The target is a viral late gene transcription factor 3 zinc ribbon domain-containing protein from Bacillales, or possibly one domain of it.

Target sequence: MKIVQVDDKVKIGDFEFYGHIAQKQWCSNCKANLVYYEEFDAYFCPECNEWTESKCSDPNCKYCPNRPYKPF

Starting nanobody, numbered sequentially along the chain: QVQLVETGGGLVQAGGSLRLSCAASGRTSSIKDMAWFRQAPGTEREFVALIRRSGRTDYADSVKGRFVISRDNDKNMAYLQMNSLKSEDTAIYYCGAALLALAEGYYYLESFDYWGQGTQVTVSS

All structures and binding outcomes here were predicted by computation, and none was measured in an experiment.

## Trial 1

The CDR3 edit L100→W left predicted binding about the same, and the starting design remained the template. Leucine had rested against target H20, and tryptophan did likewise. The extra bulk seemed to be tolerated but found no new partner.

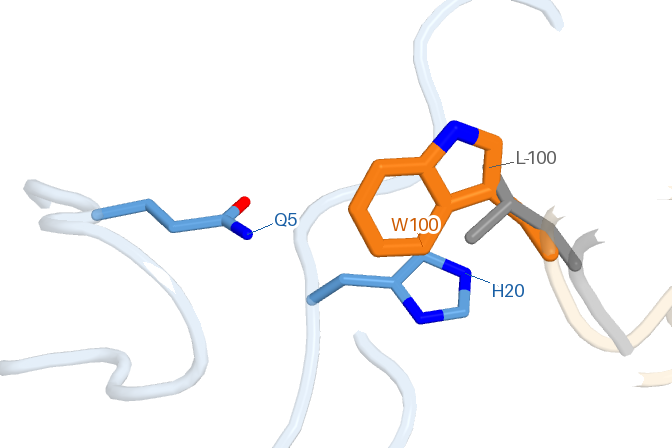
L100→W beside target Q5 and H20, with the old side chain gray, the new one orange and target residues blue. Only one of the repeated predictions is pictured each time, with dashes for its possible hydrogen bonds; the description keeps to bonds found in a majority of the models.

## Trial 2

L102→E, also in CDR3, gave a poorer predicted binder and was dropped. Leucine had only grazed target Q25, Y43 and E53, and with glutamate the binder could not be placed reliably. A negative charge so near target E53 may have been repelled.

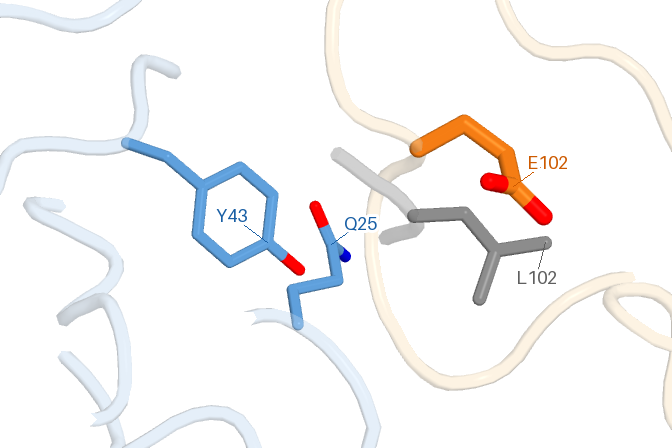
L102→E with target Q25 and Y43.

## Trial 3

Together, L102→Y and E104→G made a poorer predicted binder, so the template stood. Binder E104 had lain against target E53 and formed a backbone hydrogen bond with it, despite their like charges. The variant had no dependable docked position. Glycine may have loosened CDR3, or tyrosine may have fitted badly, but the pairing left the cause open.

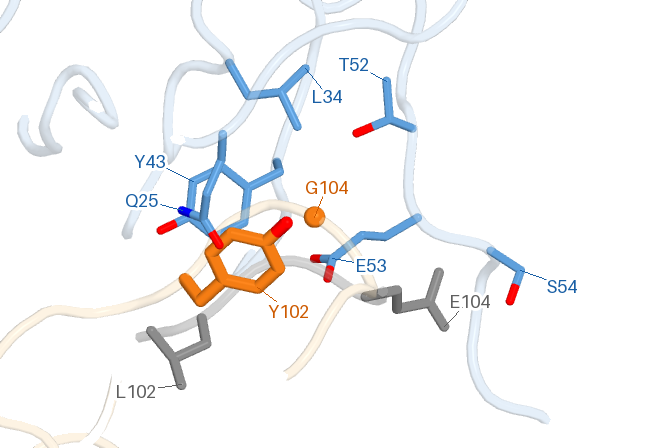
L102→Y and E104→G, laid onto the template's pose, with target Q25, L34, Y43, T52, E53 and S54.

## Trial 4

With L102→I and E104→P, the design was a better predicted binder and became the template. Isoleucine still only brushed target Q25 and Y43. Proline gave up the backbone hydrogen bond to target E53 but stayed against that residue, without the opposing negative charges. Elsewhere, salt bridges formed between binder R56 and target E53, and between binder K32 and target E38. Relief of repulsion and a stiffer loop were plausible reasons, although neither edit could be credited alone.

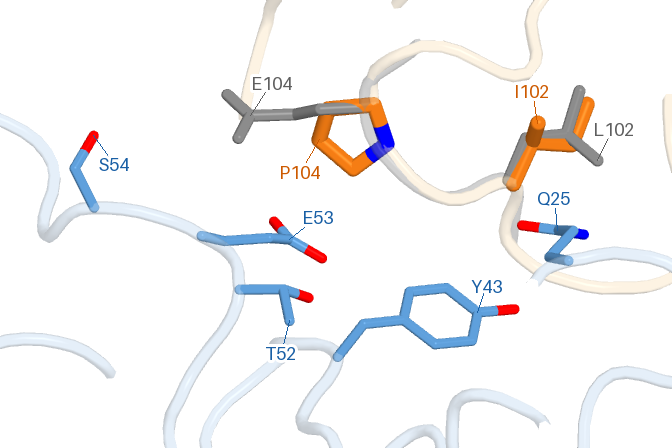
E104→P and L102→I with target Q25, Y43, T52, E53 and S54.

## Trial 5

The pair L100→M and Y106→Q produced a poorer predicted binder and was set aside. Binder L100 had contacted target H20, while Y106, further along CDR3, had lain against target Q25 and W26 and hydrogen-bonded to the W26 backbone. No trustworthy arrangement emerged for the variant, so the loss could not be traced to either site.

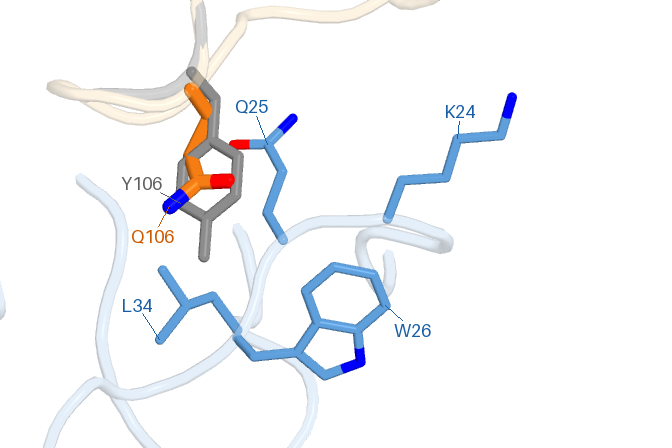
Y106→Q with target K24, Q25, W26 and L34.

## Trial 6

A101→V yielded a far better predicted binder, which took over as the template. This CDR3 alanine had touched target Y36 and made a backbone hydrogen bond with target Y43. Valine kept both and also nestled against Y43. Its additional methyl groups probably filled space beside these strand tyrosines. The gain came even though binder K32 lost its salt bridge to target E38.

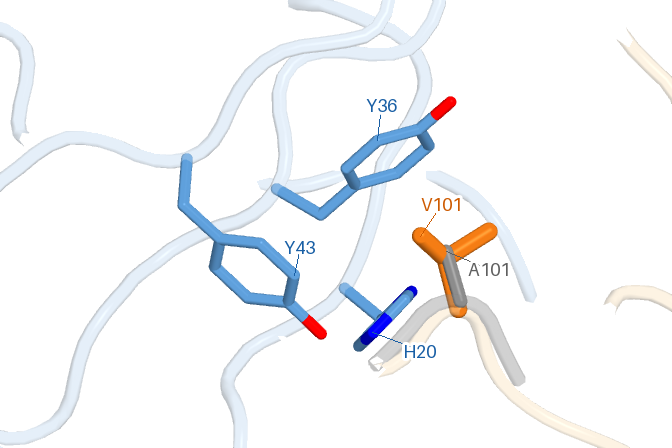
A101→V with target H20, Y36 and Y43.

## Trial 7

A far poorer predicted binder resulted from V101→L, and valine was kept. Where valine had fitted against target Y36 and Y43, leucine left the complex without a convincing structure. Leucine is similarly hydrophobic but reaches further, which suggested a snug site with room for more than alanine but little beyond valine.

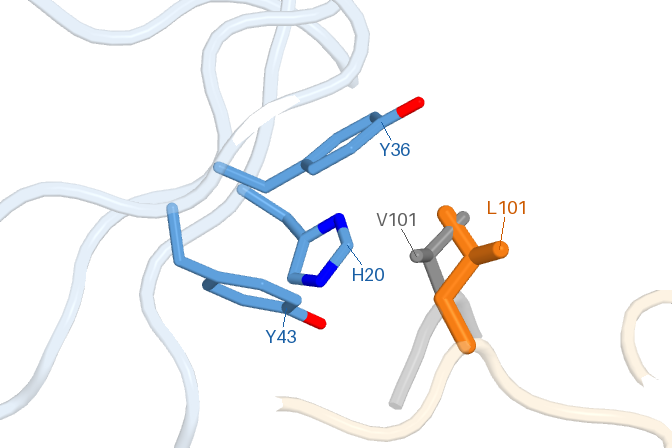
V101→L with target H20, Y36 and Y43.

## Trial 8

Combining P104→T with Y106→R gave a poorer predicted binder, and neither edit was retained. Threonine added backbone and side-chain hydrogen bonds with target E53, and binder V101 gained contact with target H20. Arginine preserved the bond to the target W26 backbone but lost tyrosine's packing against target Q25. Binder R56 lost its salt bridge to target E53, though it also escaped the like charge of target R67. The new hydrogen bonds apparently did not make up for the losses.

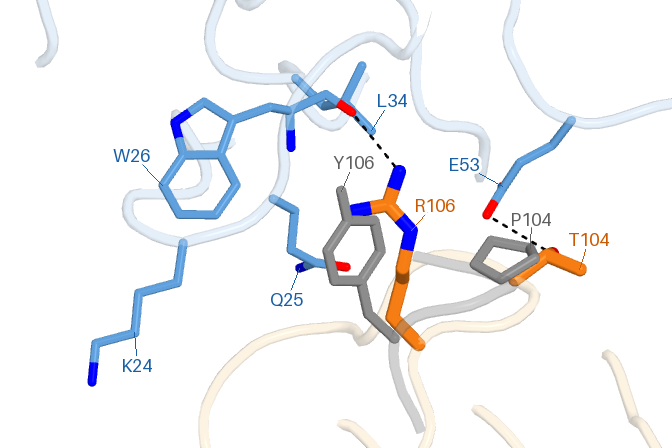
Y106→R and P104→T with target K24, Q25, W26, L34 and E53.

## Trial 9

L100→N made the design a poorer predicted binder, so leucine stayed. The small, polar asparagine scarcely reached target H20, which leucine had covered. Since tryptophan had been tolerated, this position seemed to need a sizeable nonpolar surface more than one exact shape.

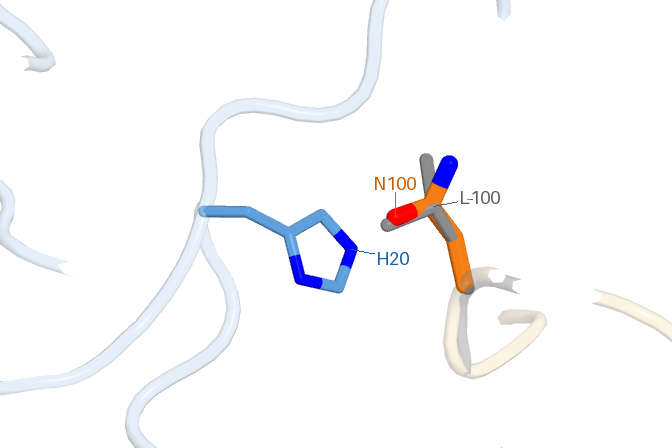
L100→N with target H20.

## Trial 10

After Y106→V, the design was neither a better nor a poorer predicted binder, and the template was unchanged. Valine only skimmed target Q25 and lost tyrosine's hydrogen bond to the target W26 backbone. Meanwhile, binder V101 gained a backbone hydrogen bond with target H20 and lost its packing against target Y43. The contacts did not clearly explain the tie, but tyrosine's bond appeared dispensable here.

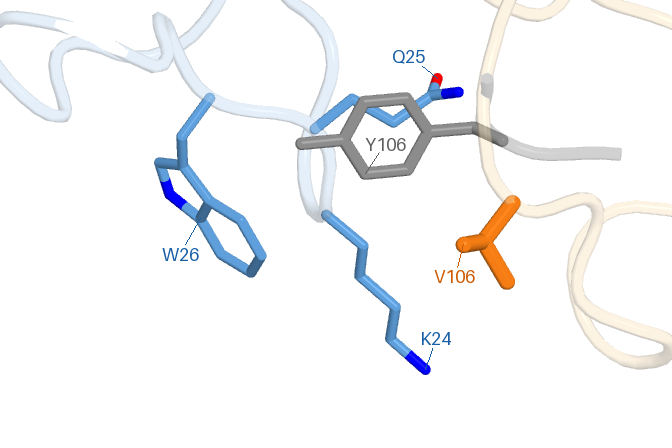
Y106→V with target K24, Q25 and W26.

## Trial 11

The CDR2 edit R52→K produced a far poorer predicted binder and was discarded. Arginine had formed salt bridges with target D41 and E53 and hydrogen-bonded to the D41 backbone. With lysine, no reliable binding position was found. Positive charge alone was therefore insufficient, probably because arginine's broad guanidinium group can span partners that a single amino group cannot.

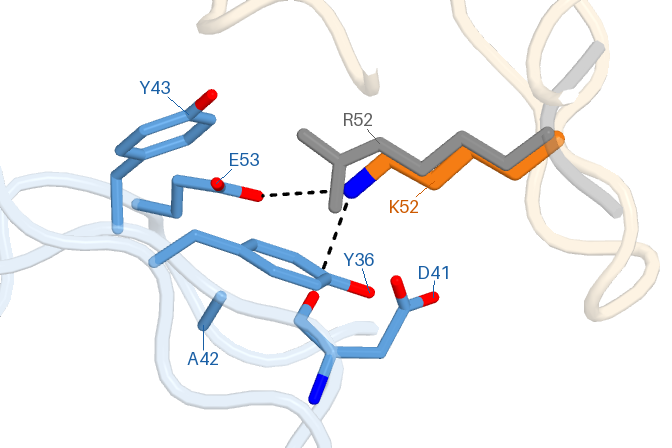
R52→K with target Y36, D41, A42, Y43 and E53.

## Trial 12

Binder edits S54→E and I102→L together gave a far poorer predicted binder, leaving the template in place. The CDR2 serine had hydrogen-bonded to target D41 and sat against target Y63, whereas I102 had made only glancing contacts. The variant could not be docked with any certainty. Glutamate beside the acidic D41 was the likelier culprit, since earlier designs had accommodated L102, but it was not tested alone.

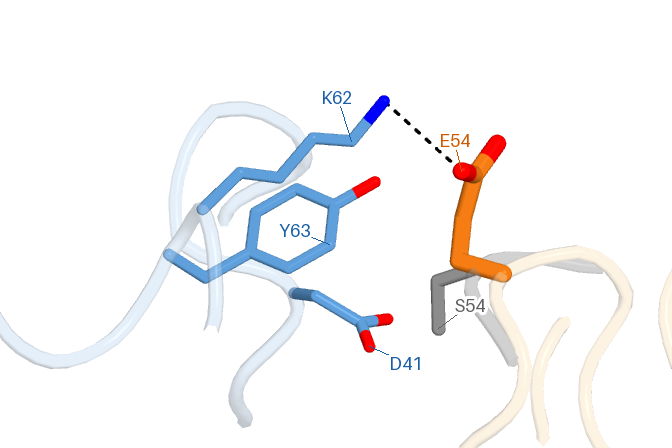
Binder S54→E with target D41, K62 and Y63.

## Trial 13

On its own, binder S54→Q also made a far poorer predicted binder, and serine was retained. Glutamine lay against target D41 and Y63 but lacked serine's hydrogen bond to D41. Even an uncharged replacement was thus costly, suggesting that a short hydroxyl-bearing side chain suited this spacing better than a longer one.

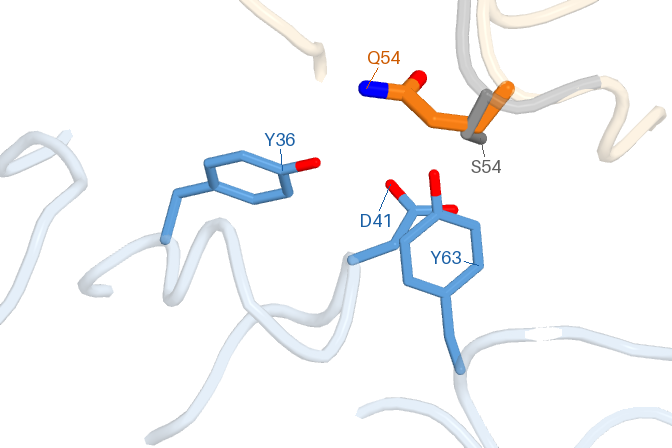
Binder S54→Q with target Y36, D41 and Y63.

## Trial 14

S111→H gave a far better predicted binder and was carried into the template. Serine at this CDR3 position had made no lasting contact, whereas histidine reached target Q25 and settled against it. Binder V101 also gained a backbone hydrogen bond with target H20. The ring probably widened the interface and may have steadied the loop.

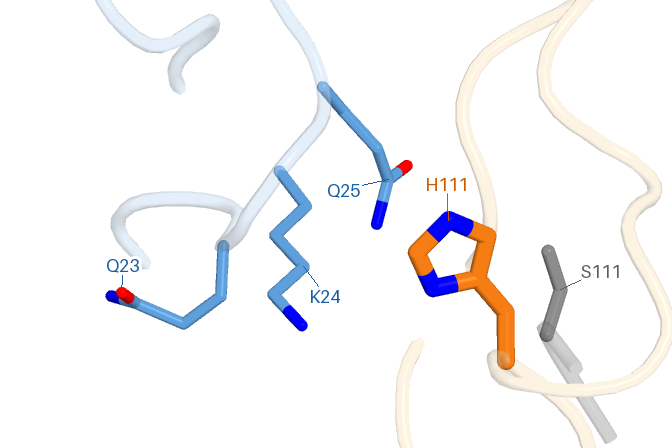
S111→H with target Q23, K24 and Q25.

## Trial 15

With E110→S next door, the design was a poorer predicted binder, so glutamate remained. It had made only marginal contact with target K24, and serine had no consistent partner. Opposite charges attract even without close contact, which may explain why such a peripheral residue mattered.

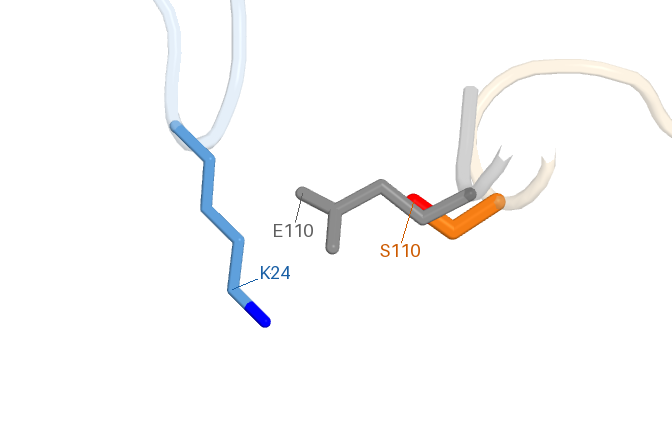
E110→S with target K24.

## Trial 16

Y106→K led to a far poorer predicted binder and was not kept. Lysine hardly met target Q25, and tyrosine's packing and hydrogen bond with target W26 disappeared. Lost contacts alone seemed insufficient as an explanation, because valine had been tolerated in an earlier template. A flexible, positively charged side chain may have been unsuitable near target K24.

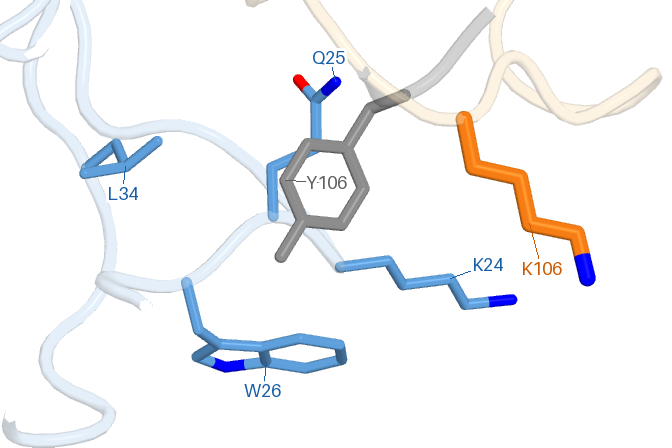
Y106→K with target K24, Q25, W26 and L34.

## Trial 17

I102→Y with Y106→N resulted in a poorer predicted binder, and the template held. The new tyrosine leaned on target Q25 and asparagine made a backbone hydrogen bond with it, but position 106 lost its hold on target W26, and binder A103 stopped packing against Q25. Binder Y108 and E110 engaged target K24, the latter through a salt bridge, and binder H111 hydrogen-bonded to the target Q23 backbone. These additions apparently failed to compensate, with neither edit separable from the other.

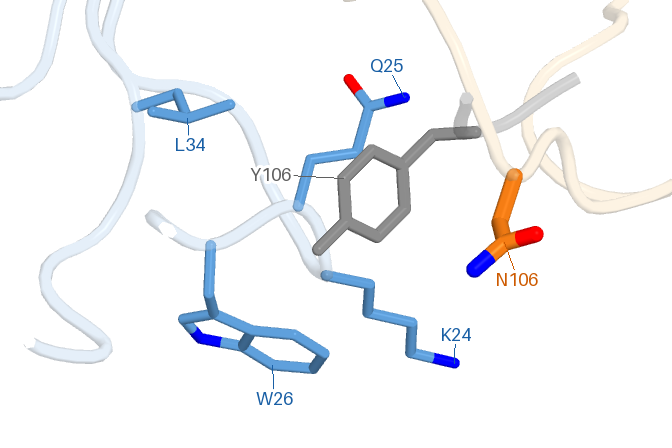
Y106→N with target K24, Q25, W26 and L34.

## The final design

The best design was the template from trial 14, carrying A101→V, L102→I, E104→P and S111→H. It was a far better predicted binder than the starting nanobody, with a confidently modelled interface.

Final sequence: QVQLVETGGGLVQAGGSLRLSCAASGRTSSIKDMAWFRQAPGTEREFVALIRRSGRTDYADSVKGRFVISRDNDKNMAYLQMNSLKSEDTAIYYCGAALLVIAPGYYYLEHFDYWGQGTQVTVSS

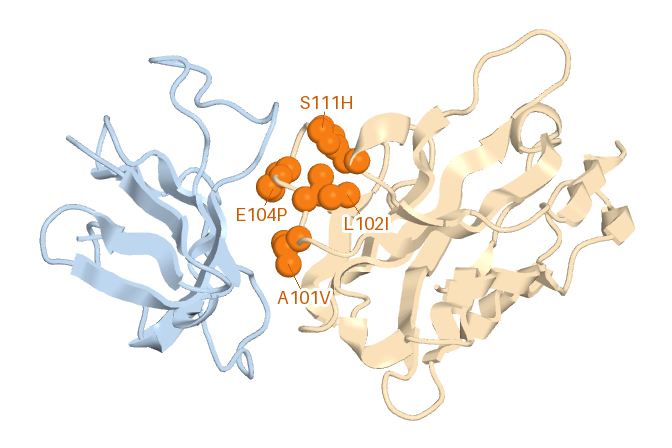
The final complex, with the target pale blue, the binder pale orange and side chains that differ from the start shown as orange spheres.

## What the target wants from a binder

In CDR2, the predictions favored arginine at binder position 52, bridging target D41 and E53, and a short serine at binder position 54, bonded to D41. Lysine at the former and glutamine at the latter were both costly. Binder R56 supplied a further salt bridge to target E53, although it was never edited.

In CDR3, they favored a large hydrophobic residue at 100 against target H20, and valine at 101 beside target Y36 and Y43, where alanine seemed too small and leucine too long. Isoleucine at 102 and proline at 104 were favored as a pair. The target's Q25 and W26 loop was held by the unedited binder A103, by histidine at 111 and by tyrosine at 106, where valine was also tolerated. Glutamate at 110 was preferred to serine near target K24.

The predictions argued against acidic side chains near target D41 and E53, a small polar residue at binder position 100, and polar or positively charged replacements at 106, though only lysine was tested alone there.